Client: How does a binder grip a site made mostly of strands, where greasy side chains lie among charged and polar ones? The target is a papain fold toxin domain-containing protein from Cyanophyceae, and I have a 94-residue minibinder.

Target sequence: MILHIQISTNSQDPIYGRICDDSIGELIATTGHHEGVIIEINDGELVFDNIHHQGITRLNWIQNLYSPILDAGLEFQITETYF

Starting binder: NVTEIEIIILKSDNKVYIIMFSDEIDEKTGELLGTAIDVYRYDKKTKTLTLLAYTYAEAENALKKYDYIKSLSKEELLKILDEGKAQELLNKGQ

Predicted structure:
Amino acid sequence: MILHIQISTNSQDPIYGRICDDSIGELIATTGHHEGVIIEINDGELVFDNIHHQGITRLNWIQNLYSPILDAGLEFQITETYF
Amino acid sequence: NVTEIEIIILKSDNKVYIIMFSDEIDEKTGELLGTAIDVYRYDKKTKTLTLLAYTYAEAENALKKYDYIKSLSKEELLKILDEGKAQELLNKGQ
């Protein structure tokens, strides 16, 4: 199983288009868009992106993401494409 | 600075190729400083991920490499990657 996962804030606003990865305390998007690849290995799935080259669980990957939209009571849009 | 990602995924039978573009962008100006490009192969049968090729290109060369790769059809990319020419793919555009 392999999936393309895309995260969107649905905004390119200078504030709401920002996405941070809390695991590294760094800004990883200014366009409101981030993405990764989900790969099945062993007894689970790992997400790979430009930050997590060795993979991270889907739960931890999602939990690391922060955007000001969350403070506004909104949530990320998540799109998964099966391959 | 900000490192933004774009991913191309190419499926062929039991293999999946992943081309990952990691654009380094000046946060204040929006200027592209450079791009790291990784090419992986995922084998669905063995559930293994292999790094086939890597490069980093600065600014204008990054754009040339990006444009070259995007100009190829999925069929052309698959043929190159199936022939074990991932590093040649990344060297093009110089």

Consultant: It has to cover the hydrophobic groups while leaving the polar ones with partners. Every structure and effect we discuss comes from computation, and none is confirmed by experiment. Mutations are always in the binder, and each variant is built on, and compared with, the best design so far.

Client: Take I5T, E6R, E27Q and L49Y. In the first strand, I5 rests on target H34, E35, D49 and N50, and E6 grazes target E35. Loop residue E27 pairs with target R18, and L49, in the fourth strand, covers target I39 and F48. What happens to binding?

Consultant: It is predicted to go down. Y49 keeps the same partners, but T5 has only a hydrogen bond to target N50, and Q27 loses the salt bridge. Reduced packing at position 5 is one plausible cost.

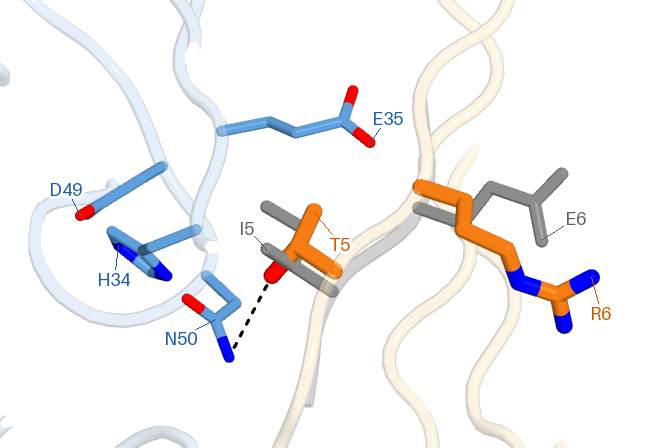
I5T and E6R near target H34, E35, D49 and N50, with old side chains gray, new ones orange and target residues blue. The close-ups each come from a single predicted structure, whose polar contacts are dashed; the text follows the consensus of the predictions, so the two can differ.

Client: Explain what I5H and L49R do at those same two packing positions.

Consultant: They greatly impair predicted binding, and the model finds no reliable arrangement for the complex. Both put polar groups where aliphatic ones touch the target, which may be costly.

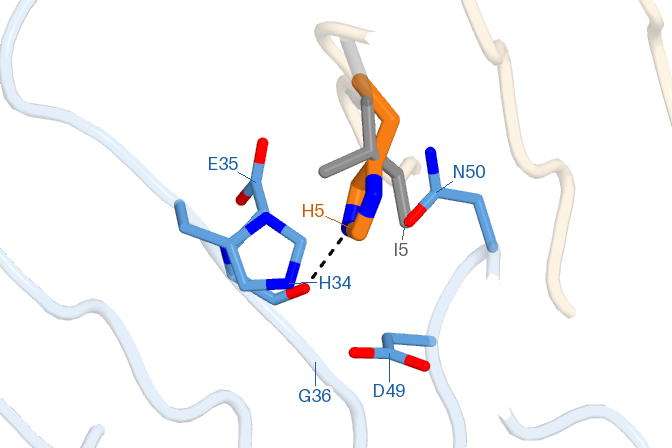
I5H beside target H34, E35, G36, D49 and N50.

Client: Next are E6K, I7P, E27R and L49A. In the first strand, I7 lies on target E35, G36 and V37, with a backbone hydrogen bond to E35. True or false: this variant would outperform the best design so far.

Consultant: False, it is expected to underperform badly, with no dependable placement. Proline lacks a backbone NH and disrupts strands, so it is a suspect, although the charge reversals and the smaller residue 49 could also matter.

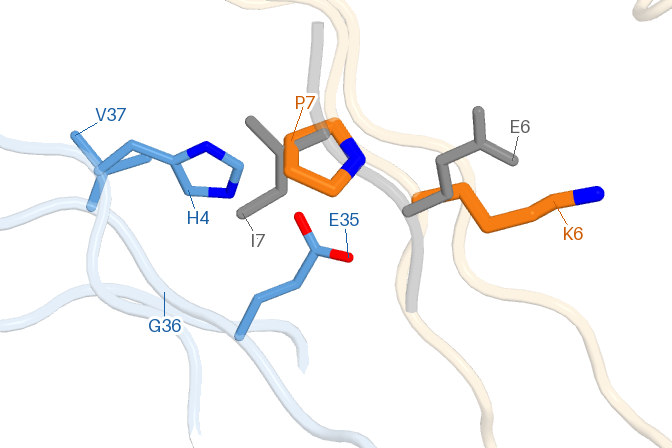
I7P and E6K laid onto the earlier design's pose, with target H4, E35, G36 and V37.

Client: Identify the impact of I5F with G34S. I5 is that packing residue again, while G34, in the third strand, has no lasting target contact.

Consultant: Predicted binding strength decreases. F5 reaches target G36 and F48 but leaves H34 and E35, and binder E4 loses its hold on target A29 and T30. The ring may be displacing the neighboring loop.

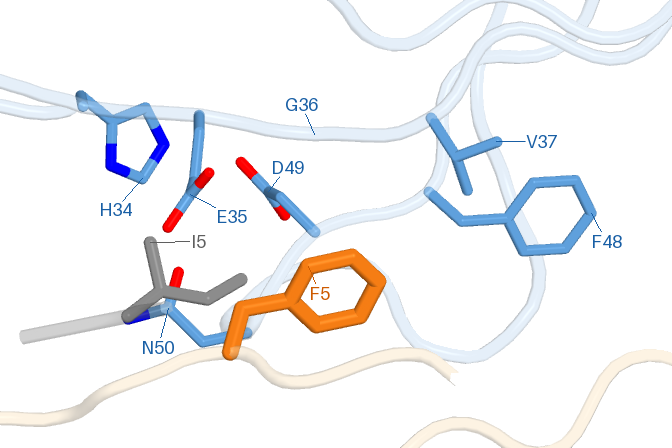
I5F among target H34, E35, G36, V37, F48, D49 and N50.

Client: I only have budget for variants that improve binding. Does T3N with L72K qualify? Both are in loops: T3's backbone bonds to target N50, and L72 makes no regular contact.

Consultant: It qualifies; predicted binding goes up, and both mutations carry forward. N3 keeps the backbone bond, K72 stays off the target, and binder M20 and S22 now engage target N50. A closer fit there may help, but neither mutation can be credited alone.

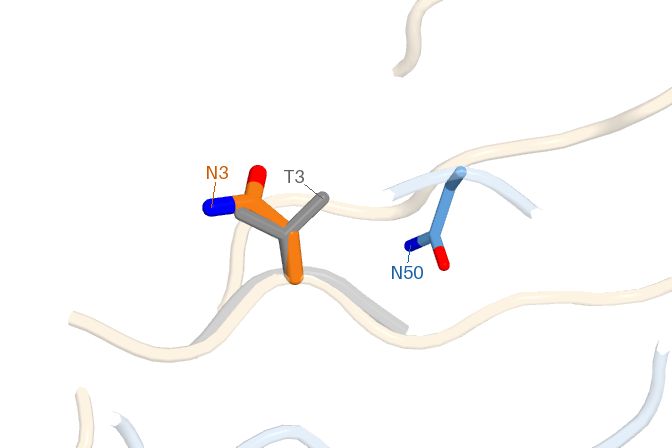
T3N next to target N50.

Client: Do I9H and S22K do anything to binding at all? I9, in the first strand, touches target H4, V37 and F83. S22, in the second, hydrogen-bonds to target N50.

Consultant: Yes, they weaken it sharply in the prediction. H9 retains only target F83, while K22 shifts its hydrogen bond to target H53, and binder I7 loses its backbone bond. A polar ring probably suits this largely hydrophobic patch poorly, and lysine may crowd its surroundings.

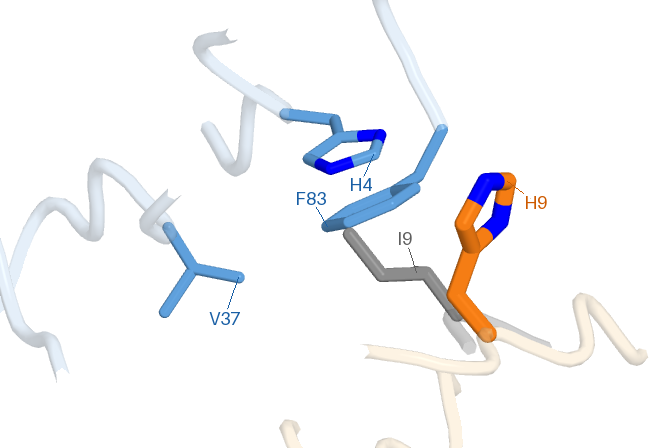
I9H with target H4, V37 and F83.

Client: What happens with G34S and L63K? Neither G34 nor L63, in the helix, consistently touches the target.

Consultant: Binding likely goes up, and both are kept. The new residues also stay off the target, yet binder V2 gains target A29 and T30, and N3 bonds to target E26, while a few other contacts fade. The effect seems indirect, and local contacts do not explain it.

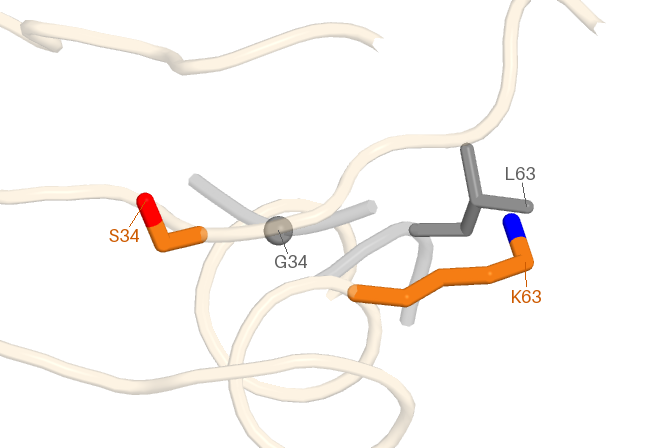
G34S and L63K, with no target residue close enough to be drawn.

Client: Explain what E27Q and Y42N do. E27 has its salt bridge, and Y42, in the third strand, sits against target I2, I39 and E40 and bonds to E40's backbone.

Consultant: They impair predicted binding. Q27 still hydrogen-bonds to target R18, but N42 keeps only target I39. Asparagine is probably too short to replace a ring that covers hydrophobic surface while its hydroxyl can reach the backbone.

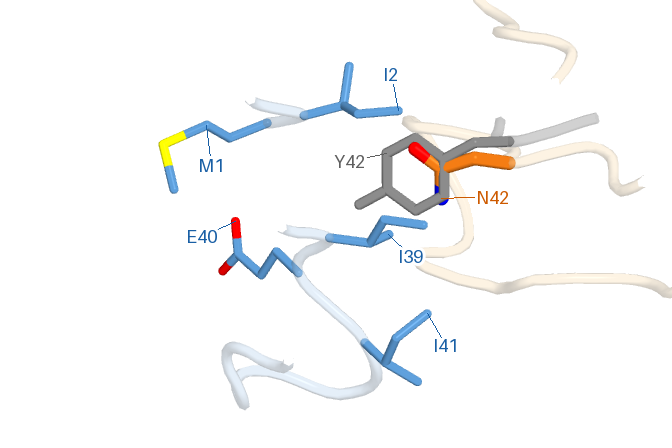
Y42N near target M1, I2, I39, E40 and I41.

Client: Consider N1V, E4L, I5Q and S22A. N1 brushes target L27, E4's backbone now bonds to target N50, I5 covers target E35, D49 and N50, and S22 leans on N50. True or false: this variant would come out ahead.

Consultant: False, it is predicted to fall far behind. The other positions keep their contacts, and Q5 even adds hydrogen bonds to the target backbone, though binder K44 loses its bond to target F83. Burying an amide may cost more than those bonds repay, but the contacts hardly explain so large a drop.

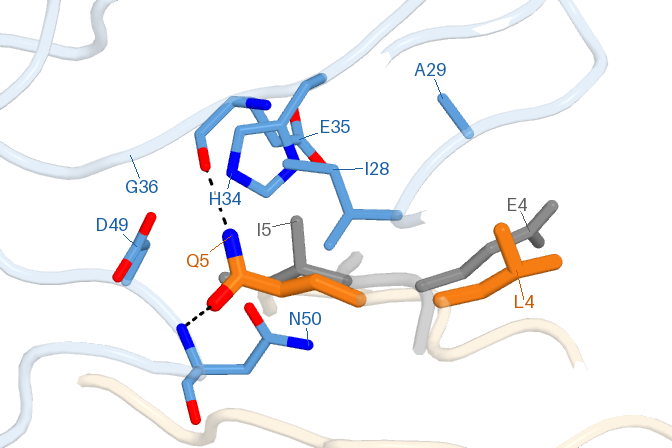
I5Q and E4L with target I28, A29, H34, E35, G36, D49 and N50.

Client: Identify the impact of I5V, E6I, I7F and M20Y. The first three lie along the strand by target E35, and M20, in the second strand, contacts target F48 and D49.

Consultant: Computed binding strength decreases steeply, and no trustworthy complex emerges. All the new residues are largely hydrophobic, so greasiness alone seems insufficient. Rings at positions 7 and 20 may be too bulky.

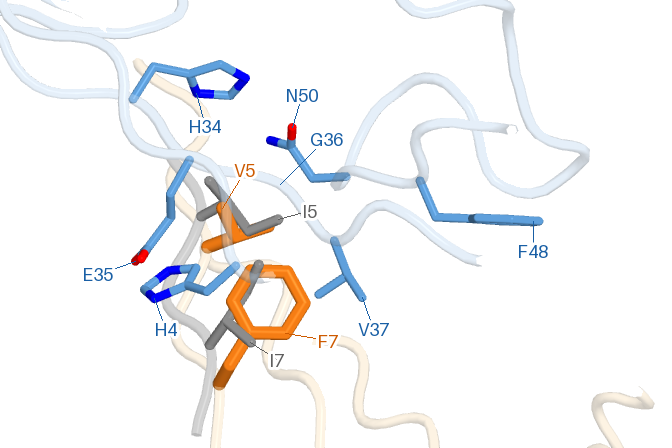
I7F and I5V with target H4, H34, E35, G36, V37, F48 and N50.

Client: Does E4P with D13G, K65L and D67E earn a place in my budget? E4 has that backbone bond to target N50. D13, in a loop, and K65 and D67, in the helix, have no persistent target contacts.

Consultant: It does; predicted binding rises, and all four carry forward. P4 preserves the bond, presumably through its carbonyl, and the others remain off the target. Proline might steady the loop, but no new contact accounts for the gain, and any of the four could contribute.

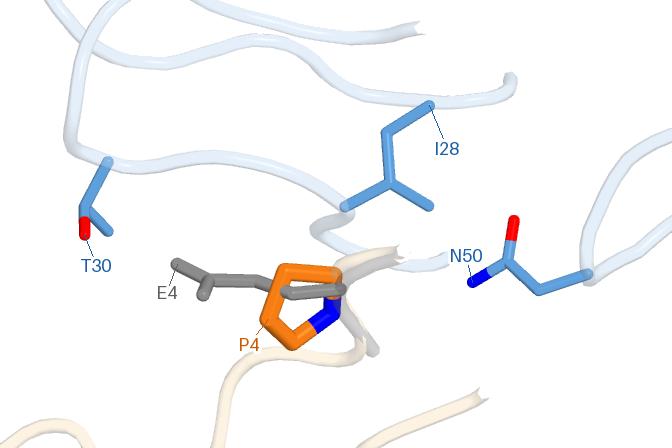
E4P near target I28, T30 and N50.

Client: Do N3Y and E27T do anything at all? N3 bonds to target E26 and, through its backbone, to target L27 and N50. E27 pairs with target R18.

Consultant: Not really, the prediction is about neutral, so neither is adopted. Y3 rests against target E26 and keeps the backbone bonds, while T27 gives up the salt bridge. Either that bridge is dispensable or tyrosine makes up for it.

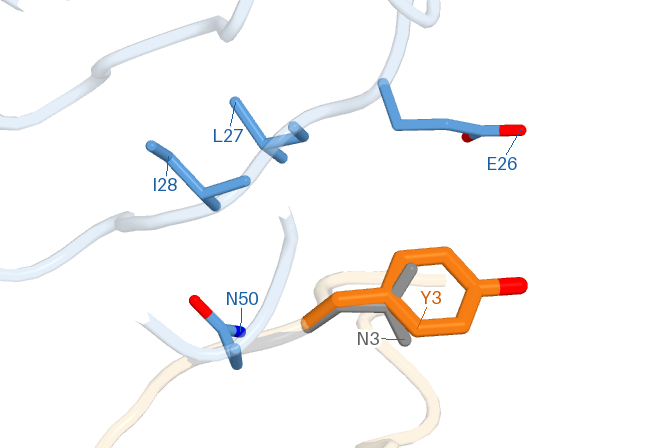
N3Y with target E26, L27, I28 and N50.

Client: What happens with P4K and E27K, which replace the proline bonded to target N50 and the glutamate paired with target R18?

Consultant: Binding likely drops a long way. Both interactions vanish, leaving K4 just brushing target E35 and K27 just brushing target T31. Target R18 may repel the lysine at 27, and the loop may lose its shape without proline.

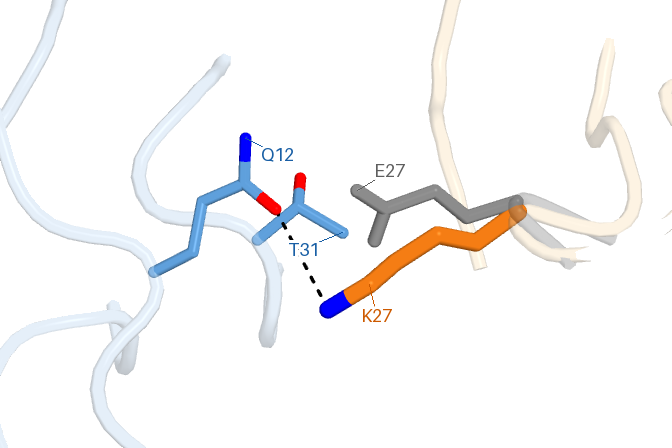
E27K with target Q12 and T31, the old binder laid onto the new pose.

Client: Explain what P4R and M20I do. P4 holds target N50 by its backbone, and M20 lies against target F48 and D49.

Consultant: They severely impair modelled binding. Neither new residue keeps a stable target contact. Branched isoleucine may lack methionine's reach, and this is again a long cation at position 4 coinciding with loss of the backbone bond.

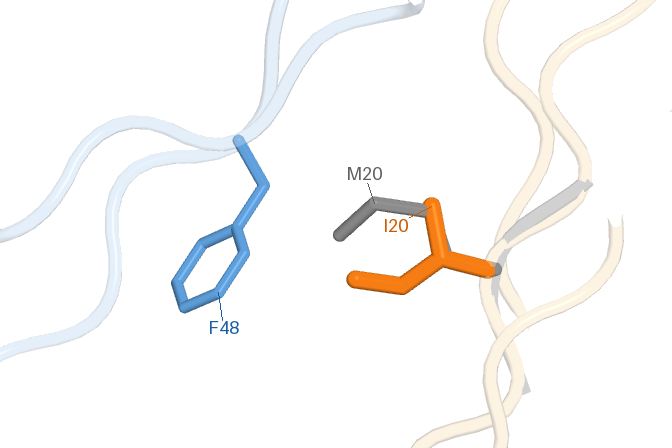
M20I with target F48, the old binder laid onto the new pose.

Client: True or false: I7P with K11F would beat the best design so far. I7 covers target E35, G36 and V37, and K11, further along the strand, touches target F83.

Consultant: False, it is expected to do far worse, and the binder cannot be placed with confidence. Both variants containing P7 behave this way, which fits a disrupted strand and leaves F11's own effect unknown.

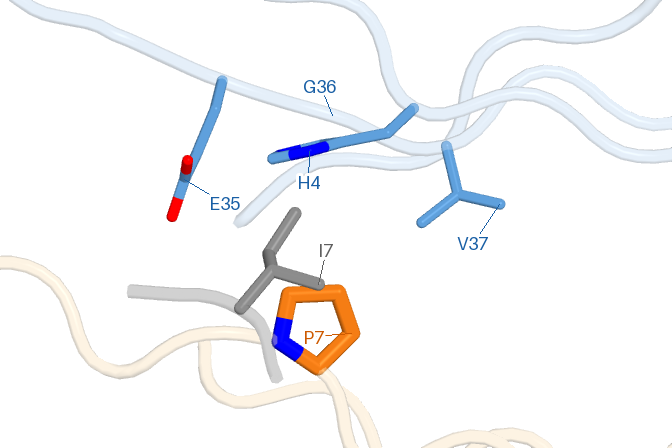
I7P beside target H4, E35, G36 and V37.

Client: Identify the impact of I5Y and E27D. I5 meets target E35, D49 and N50, and E27 reaches target R18.

Consultant: Predicted binding strength decreases greatly. Y5 loses target E35, as phenylalanine does, suggesting that rings fit awkwardly here. D27 keeps the charge but not the salt bridge, probably because it is shorter.

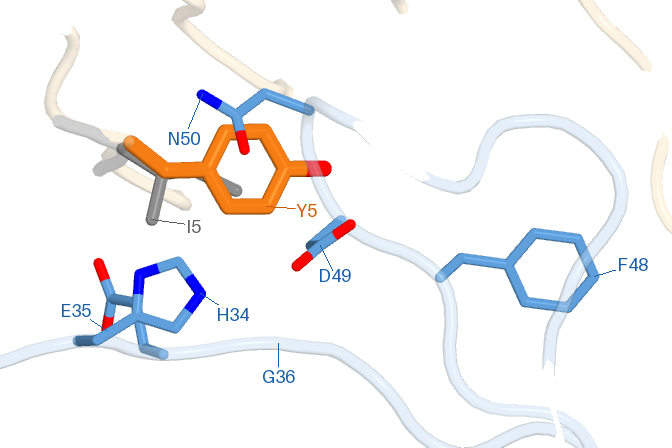
I5Y among target H34, E35, G36, F48, D49 and N50.

Client: Would E6Q, I9T, I18V and L49F qualify for my budget? E6 skims target E35, I9 contacts target H4 and F83, I18 in the second strand covers target I2 and V37, and L49 touches target I39.

Consultant: They don't; predicted binding goes down. F49 adds target F48, but T9 loses target H4 and V18 scarcely reaches its partners. Shrinking those isoleucines probably leaves gaps that the added ring cannot offset.

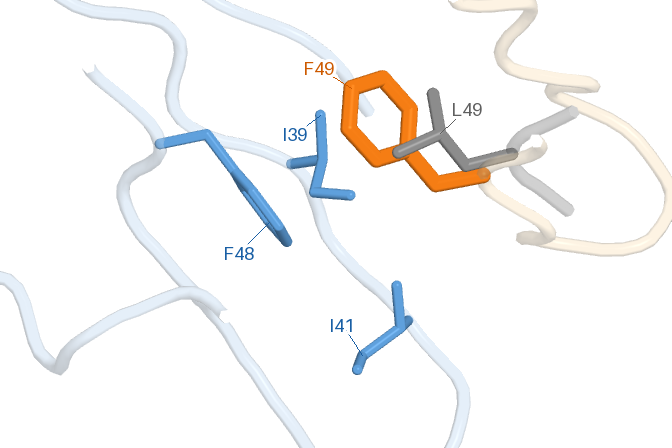
L49F with target I39, I41 and F48.

Client: Do N1L and I7K do anything? N1 only grazes target L27, while I7 sits on target E35, G36 and V37.

Consultant: Yes, they weaken predicted binding drastically, and the binder shifts. K7 now touches target V37 and F83, L1's backbone bonds to target T30, and binder V2 leaves target L27, I28 and A29. A charge at this packing position may force the rearrangement.

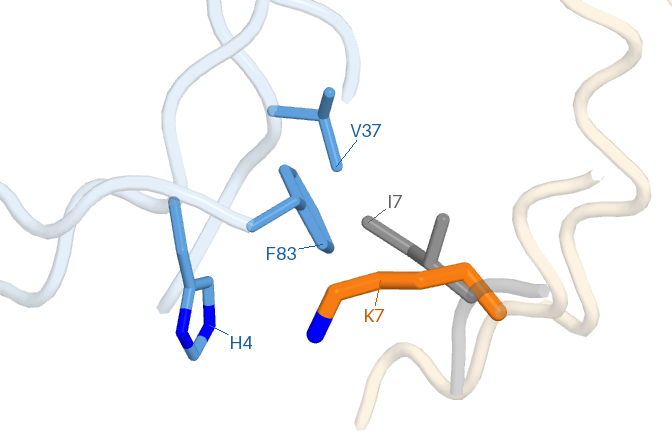
I7K with target H4, V37 and F83, the old binder laid onto the new pose.

Client: Which design is best overall?

Consultant: The one combining T3N, E4P, D13G, G34S, L63K, K65L, D67E and L72K. Its interface is modelled with confidence, and it is predicted to bind far better than the start.

Final binder: NVNPIEIIILKSGNKVYIIMFSDEIDEKTGELLSTAIDVYRYDKKTKTLTLLAYTYAEAENAKKLYEYIKSKSKEELLKILDEGKAQELLNKGQ

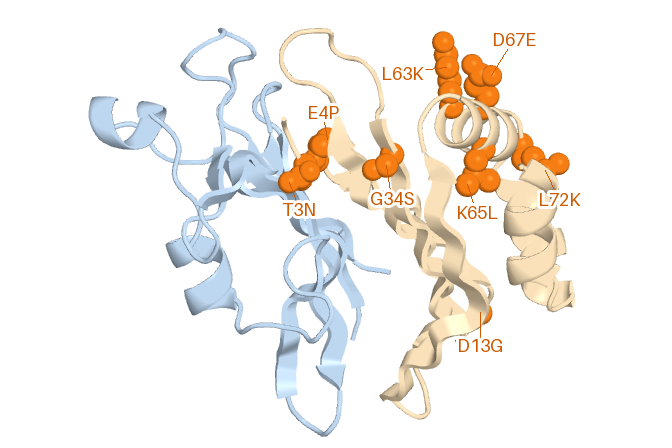
The whole final complex, with the target pale blue, the binder pale orange and side chains that differ from the start as orange spheres.

Client: So what does this target want from a binder?

Consultant: The predictions favor a fitted, aliphatic strand face, though mutations always come in groups, so single-position preferences are inferences. Isoleucine suits binder positions 5, 7, 9 and 18, covering the target from N50 across V37 to I2 and F83. Flexible M20 reaches target F48, L49 covers target I39, and Y42 supplies both a ring and hydrogen bonding.

At the edge, they favor V2 against the target's L27 to T30 stretch, with N3 and P4 making backbone bonds to target N50 and a small residue beside it at 22. Glutamate at 27 complements target R18, though it may be replaceable, and K47 pairs with target E40.

They disfavor rings or polar groups at 5, proline, bulk or charge at 7, smaller or polar residues at 9, and positive charges at 4 and 27. Every predicted gain leaves the hydrophobic strand contacts' side chains in place and changes only the N-terminal loop or positions off the interface.